Q: What chemical problem does this site pose?

A: The target, a putative quinol monooxygenase from Bacteroidota, offers a largely nonpolar patch spread across helices, strands and loops. A binder has to cover valines, isoleucines and a proline while accommodating the charged side chains and exposed backbone around them. All structures here are computed, and every verdict on binding comes from a prediction about the interface rather than a measurement.

Q: These are the sequences.

Target: MNINLTAIIKSTEGNSDAMKALLLELLADSRKESACIQYDLHQDRENRNVFLFHEIWENQEGLDLHNSQPHIARFVSESVHIIDGPVIIHNTEKLA

Starting minibinder, 71 residues: MSKKEKKERRKELLEILKELLEMLEEGKDPEVEKAFEEVWKELTKAIKEDGDEEEEEAFKEIIYLWIILQR

Structure prediction before any mutation:
């Protein structure tokens, strides 16, 4: 069964453009993974510091492999000073 | 706060984050998650102000483990 995630990332004030660039890099690398079915980035229209990934992974094994990729560690390293709080991730059941 | 006191506080905050993360590994708890976020924000400010490389690397590892735990 596919795994559906929504990840919410918030940048600190004044850093939304820098965060967007980092998230687009992460997106490009993540989409190269064979288990990645969907990896879409959205930015909130009202609070420009708020970003959302909508992800679909083929299975848990594929998601586990994704979590071990160097581009995840790189994102953490590069975003640590511009991220506003921890990433919030919802593992969801698709209802419709 | 003295340089020594600030370093001891950063060490304390790192330990608290590790303990909160261990608690979340045992089960989801909204109050523990809220505490994690609050300590995270205090530690981020403290590290940005006066943190050393070892402290920053420890914090990055905790952030990475948090992401893994949420998925």
């Amino acid at each position: 069964m596919n795994i559906n995630l929504t990840a919410i990332i918030k940048s600190t004030e004044g850093n939304s453009d820098a965060m967007k660039a980092l998230l687009l890099e992460l997106l490009a690398d993540s989409r190269k993974e064979s288990a990645c079915i969907q990896y879409d980035l959205h930015q909130d229209r009202e609070n420009r510091n708020v970003f959302l990934f909508h992800e679909i992974w083929e299975n848990q094994e594929g998601l586990d492999l994704h979590n071990s990729q160097p581009h995840i560690a790189r994102f953490v390293s590069e975003s640590v000073h511009i991220i506003d709080g921890p990433v919030i991730i919802h593992n969801t059941e698709k209802l419709a | 706060m003295s340089k020594k006191e600030k370093k001891e506080r950063r060490k304390e905050l790192l330990e608290i984050l590790k303990e909160l993360l261990e608690m979340l590994e045992e089960g989801k708890d909204p109050e523990v998650e809220k505490a994690f976020e609050e300590v995270w924000k205090e530690l981020t400010k403290a590290i940005k102000e006066d943190g050393d490389e070892e402290e920053e690397e420890a914090f990055k590892e905790i952030i990475y483990l948090w992401i893994i735990l949420q998925r």

How do they meet?

A: The binder's second helix lies against the target's loop at Asp84, Gly85 and Pro86. Its third helix runs from the target's Val76, Val80 and His81 to Val87 and Ile89, and ends in Arg71. Each round mutates the incumbent, the best design so far, and is compared with it.

Q: What does K41L do in the binder's second helix?

A: Predicted binding is about the same, so the incumbent stays. Lys41 lies against the target's Asp84 and Gly85 and forms a salt bridge with Asp84, while leucine only grazes them. The bridge seems dispensable, perhaps because water competes for exposed charges.

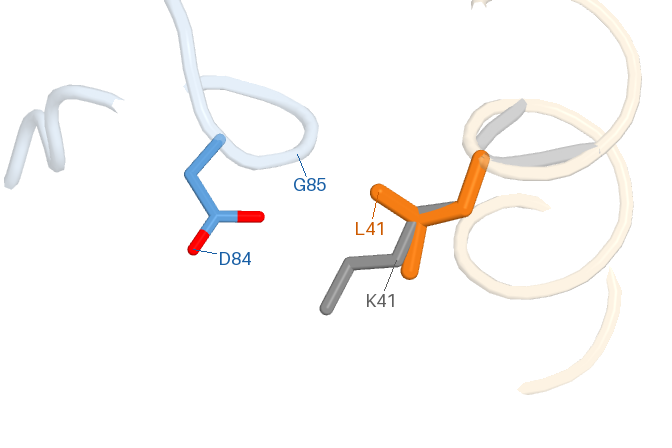
K41L beside the target's Asp84 and Gly85, with the old side chain gray, the new one orange and target residues blue. Each close-up shows one of several predicted models, with close polar atoms joined by dashes; the discussion ignores those that don't recur across predictions.

Q: And Q70M, near the end of the third helix?

A: It makes no appreciable difference in silico and is not kept. Methionine rests on the target's Ile89 as glutamine does, though the binder's Ile67 loses its contact with the target's Val87. A greasier side chain brings no evident reward here.

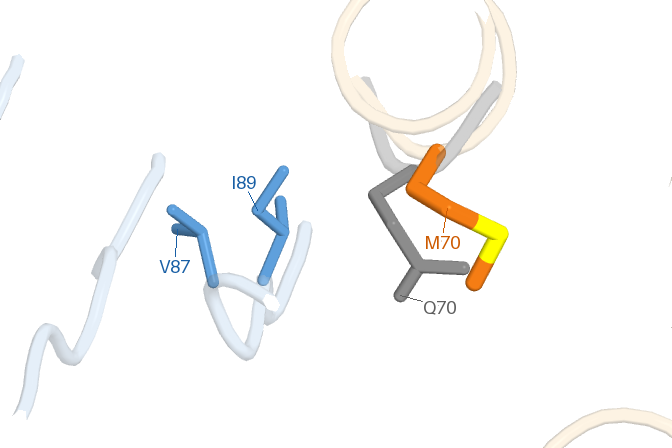
Q70M with the target's Val87 and Ile89.

Q: What about T44V together with I63L?

A: The pair underperforms in silico and is dropped. Threonine and valine at binder position 44 both just brush the target's Val80, and isoleucine and leucine at 63 both sit on its Val76 and Val80. The contacts don't explain the loss, and neither mutation can be blamed alone.

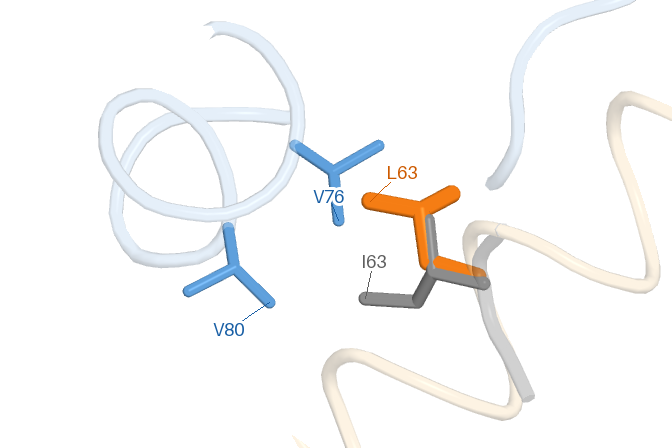
I63L with the target's Val76 and Val80.

Q: How does E56F fare, putting a ring early in the third helix?

A: The modelled interaction holds level, and Glu56 stays. Glutamate packs against the target's His81 and hydrogen bonds to it. Phenylalanine cannot make that bond but covers both His81 and Val80, while the binder's Lys41 loses its salt bridge. The extra packing may offset the lost polar contacts.

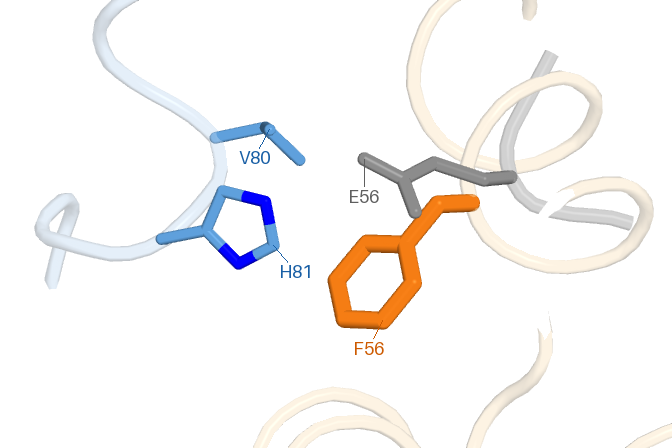
E56F with the target's Val80 and His81.

Q: What happens with W40L in the second helix?

A: The modelled interaction gets far weaker, and the mutation is rejected. Trp40 lies over the target's Gly85 and Pro86, whereas the leucine variant has no reliable predicted placement. Glycine leaves its backbone exposed and proline stacks well with aromatic rings, so this loop plausibly needs a flat face that leucine lacks.

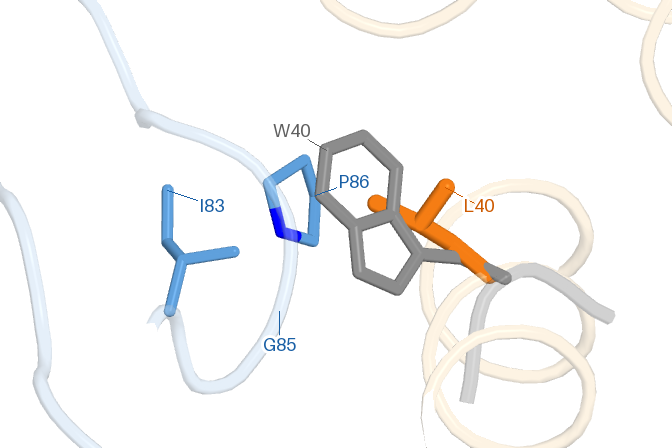
W40L with the target's Ile83, Gly85 and Pro86.

Q: And K60W in the third helix?

A: This variant is expected to be a much weaker binder, so Lys60 remains. Lysine lays its carbon chain along the target's Val76, Ser77 and Val80 and hydrogen bonds to Ser77. With tryptophan, the predictions settle on no trustworthy arrangement. A rigid double ring may not fit where a slim, flexible chain does.

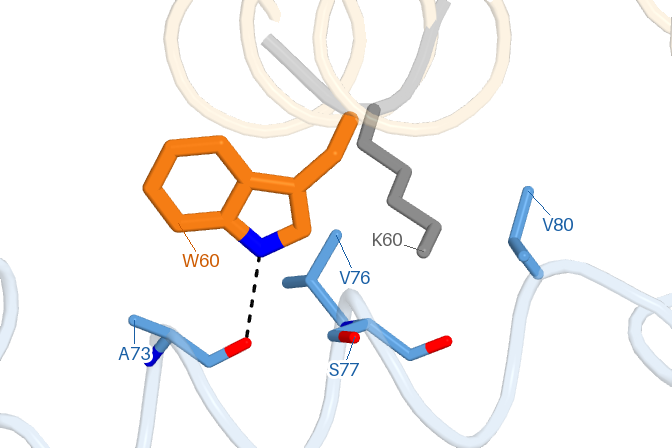
K60W with the target's Ala73, Val76, Ser77 and Val80.

Q: What does F36W do in the second helix?

A: It ties with the incumbent in silico and is set aside. Either ring meets the target's Pro86. Elsewhere, the binder's Trp40 gains a hydrogen bond to the target's Gly85 backbone and Lys48 settles against the target's His81, but Ile67 slips off the target's Val87. The larger ring appears tolerated, with no net benefit.

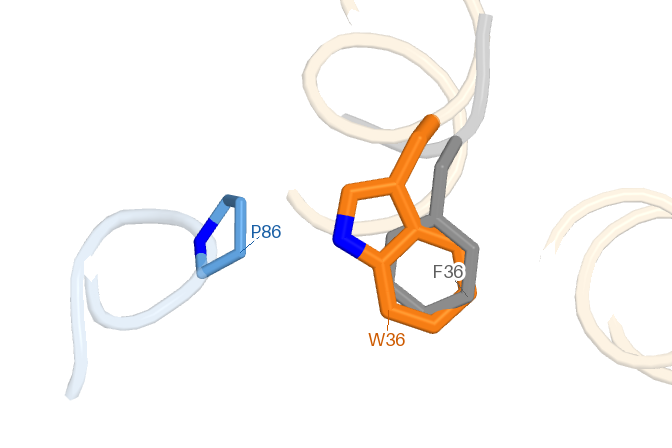
F36W with the target's Pro86.

Q: What about its neighbor, with E37H?

A: Expected binding hardly moves, so glutamate is retained. Glu37 touches the target's Pro86, and histidine reaches both Pro86 and Ile88, while the binder's Lys48 again meets the target's His81. Added contact does not necessarily improve the prediction.

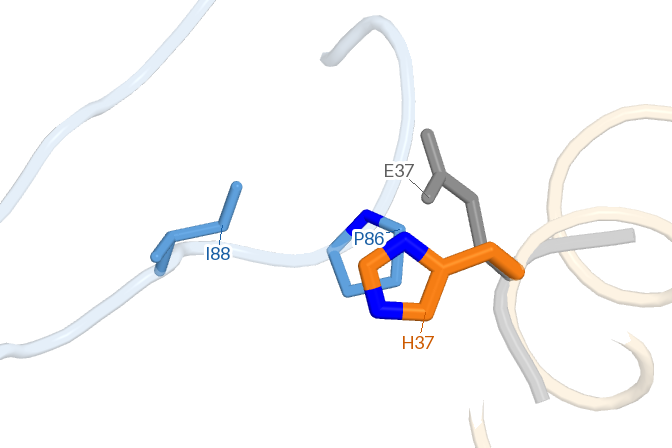
E37H with the target's Pro86 and Ile88.

Q: How does Q70K compare?

A: It is expected to neither help nor hurt, and the incumbent stands. Lysine, like glutamine, leans on the target's Ile89. The binder's Thr44 and Lys48 pick up the target's His81, while Ile67 loses the target's Val87. Glutamine, methionine and lysine all offer a flexible carbon chain, which may be enough for Ile89.

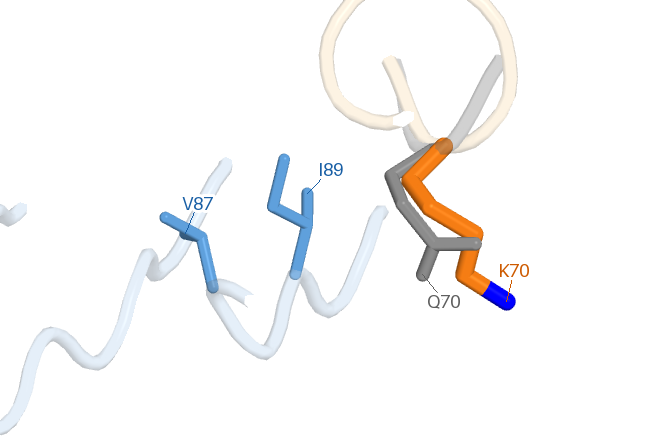
Q70K with the target's Val87 and Ile89.

Q: And E56H?

A: The modelled interaction gets weaker, so it is discarded. Glutamate's hydrogen bond and packing with the target's His81 give way to a glancing touch. Histidine apparently supplies neither the polar contact of glutamate nor the broader coverage of phenylalanine.

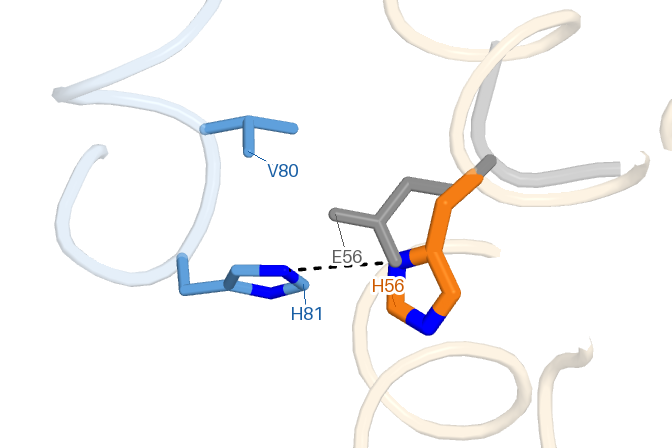
E56H with the target's Val80 and His81.

Q: What comes of I67E, placing a charge in the third helix?

A: Predicted binding is essentially unchanged, and Ile67 stays. Glutamate keeps isoleucine's contact with the target's Val87, presumably through its methylene groups. The binder's Gln70 also gains hydrogen bonds to the target backbone at Val87 and Ile89, which might offset a cost of the charge.

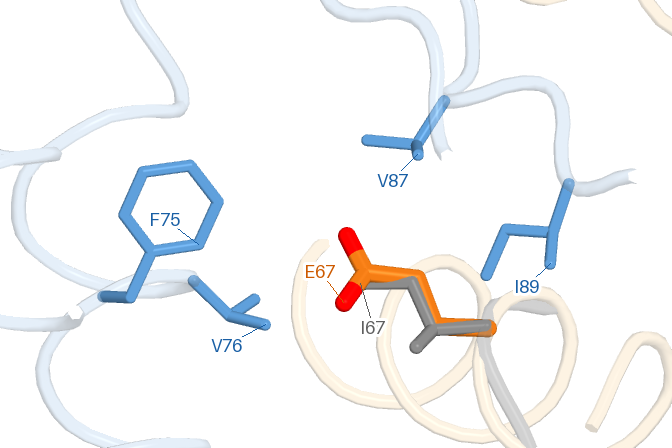
I67E with the target's Phe75, Val76, Val87 and Ile89.

Q: And I67T at the same position?

A: Threonine is expected to hurt and is not adopted. It loses isoleucine's contact with the target's Val87 and only skims Ile89, although the binder's Gln70 gains the same backbone bonds. Since glutamate is tolerated, short reach is a likelier explanation than polarity.

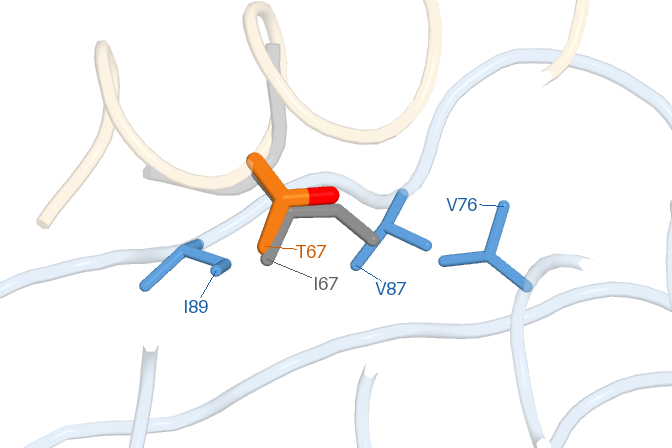
I67T with the target's Val76, Val87 and Ile89.

Q: What does reversing a charge with E56K do?

A: It underperforms in silico, leaving the incumbent in place. Unlike glutamate, lysine holds no lasting contact with the target, and the binder's Lys60 also comes off the target's Val80. Across the variants at 56, staying engaged with the target's His81 seems to matter more than having a negative charge.

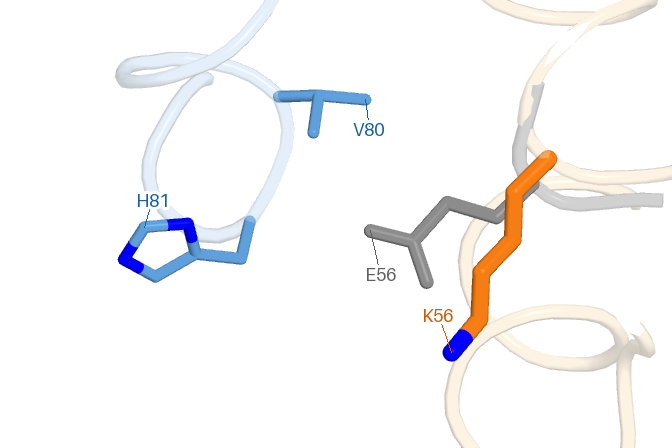
E56K with the target's Val80 and His81.

Q: What about I16T with K48R?

A: The pair outperforms in silico and becomes the incumbent. Binder position 16, in the first helix, has no persistent target contact before or after. In the second helix, Lys48 only grazes the target's His81, whereas arginine hydrogen bonds to its backbone. The binder's Trp40 also reaches the target's Ile83, and Gln70 bonds to the target backbone at Val87 and Ile89. Arginine's long reach and forked donor group offer a plausible explanation, but neither mutation is tested alone.

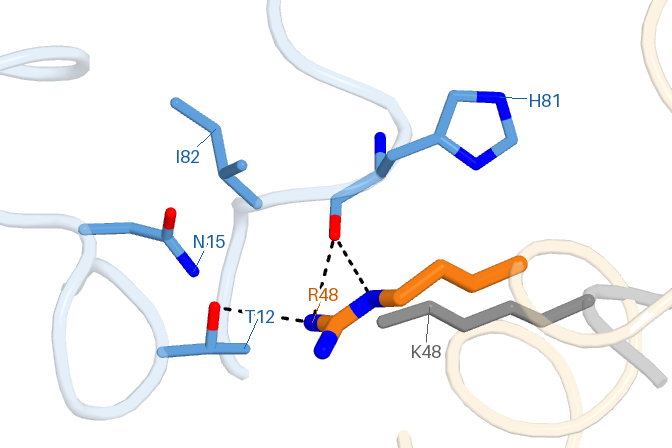
K48R with the target's Thr12, Asn15, His81 and Ile82.

Q: How do E37K and W40K fare together?

A: The result is expected to be a far weaker binder, and both are dropped. In the incumbent, Glu37 touches the target's Pro86 and Trp40 covers its Ile83, Gly85 and Pro86. The double lysine variant cannot be placed with confidence. Losing the ring would fit the W40L result, though E37K may contribute too.

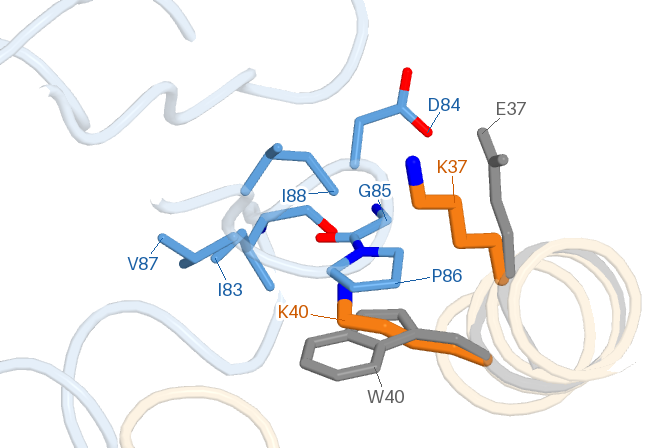
W40K and E37K, laid onto the earlier design's pose, with the target's Ile83 through Ile88.

Q: And W40F?

A: The modelled interaction gets stronger, and this variant takes over as incumbent. Phenylalanine covers the same target residues as tryptophan, Ile83, Gly85 and Pro86, while the binder's Gln70 loses its backbone bonds. The contacts alone don't account for the gain. A smaller ring may sit more comfortably while keeping the flat face that leucine and lysine lack.

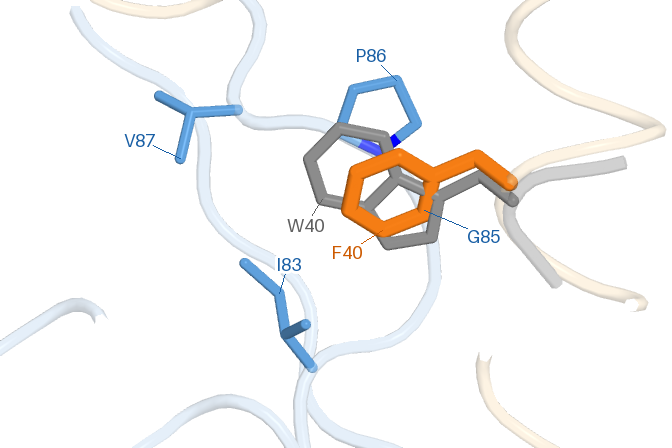
W40F with the target's Ile83, Gly85, Pro86 and Val87.

Q: What does W66Y do in the third helix?

A: It is expected to help and is carried forward. Trp66 rests on the target's Pro86 and hydrogen bonds to the backbone of Val87. Tyrosine keeps the proline contact but gives up the bond. The binder's Gln70 now bonds to the target backbone at Val87 and Ile89 and packs against Ile88. The smaller ring may make room for this, although those bonds do not consistently track the outcome in other rounds.

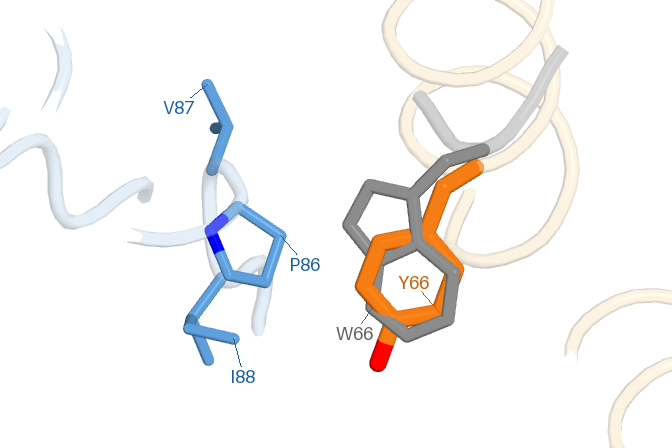
W66Y with the target's Pro86, Val87 and Ile88.

Q: What about F40L with I67M?

A: The pair underperforms by a wide margin in silico and is rejected. Leucine at binder position 40 keeps the target's Gly85 and Pro86 but loses Ile83, while methionine at 67 still meets the target's Val87. The binder's Phe36 leaves the target's Pro86, and Lys41 loses both packing and salt bridge with the target's Asp84. This loosening along the loop suggests that the missing ring matters, as with W40L, but I67M is not cleared.

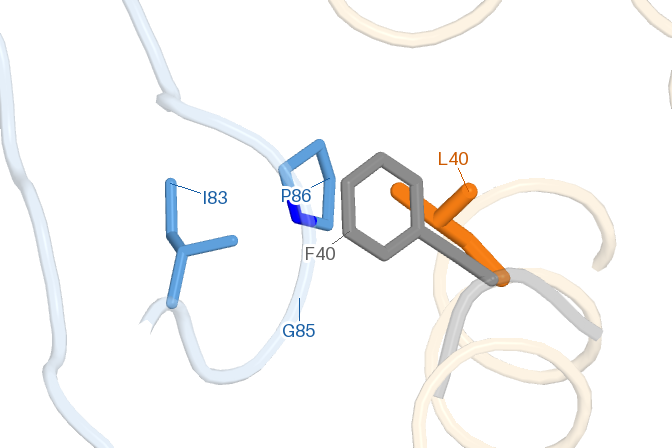
F40L with the target's Ile83, Gly85 and Pro86.

Q: And Y66H?

A: The two are about equal in silico, so Tyr66 stays. Histidine also lies against the target's Pro86, though the binder's Gln70 loses its contact with the target's Ile88. Either single ring seems to suit this spot, so tyrosine's hydroxyl is probably not essential.

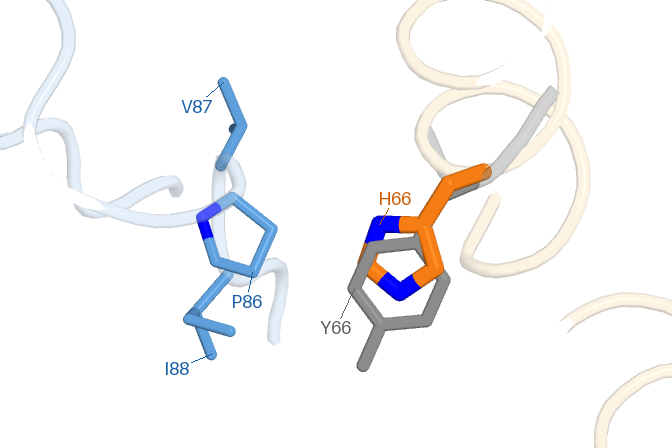
Y66H with the target's Pro86, Val87 and Ile88.

Q: Which design is best overall?

A: The one carrying I16T, K48R, W40F and W66Y. It is expected to be a much stronger binder than the start, and its interface is predicted with confidence. The Arg48 hydrogen bond is not among its steady contacts, so the reason for that round's gain remains uncertain.

Final sequence: MSKKEKKERRKELLETLKELLEMLEEGKDPEVEKAFEEVFKELTKAIREDGDEEEEEAFKEIIYLYIILQR

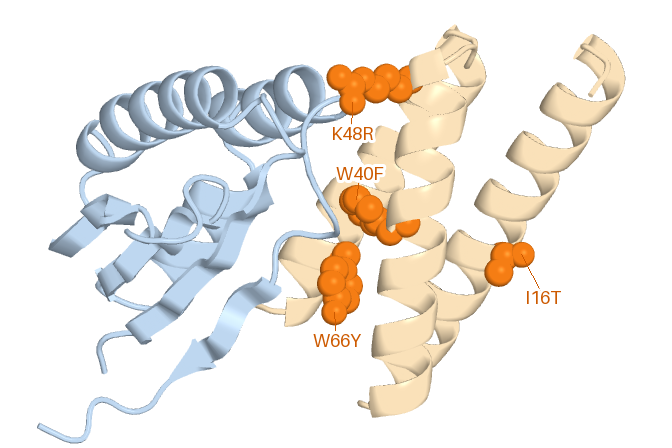
The whole final complex, with the target pale blue, the binder pale orange and the side chains that differ from the start as orange spheres.

Q: What does this target want from a binder?

A: The predictions favor aromatic rings around the target's Gly85 and Pro86: phenylalanine at binder position 40, tyrosine or histidine at 66, and phenylalanine or tryptophan at 36. Along the target's helix they favor slim Lys60 against Val76, Ser77 and Val80, and a residue at 56 that engages His81, such as glutamate or phenylalanine. Position 67 appears to need enough length to reach the target's Val87. Thr16 and Arg48 are favored as a pair, while positions 37, 41 and 70 tolerate the single mutations tried.

The binder's Phe59 and Ile63 also cover the target's Val80. Tyr64 and Ile68 meet the target's Asn67, and Arg71 combines a salt bridge to the target's Glu55 with hydrogen bonds to its His66 and Asn67. None of these is mutated alone, so their importance is inferred from contacts.

The predictions disfavor losing the ring at binder position 40 and putting tryptophan at 60 most strongly, followed by histidine or lysine at 56, threonine at 67, and T44V combined with I63L.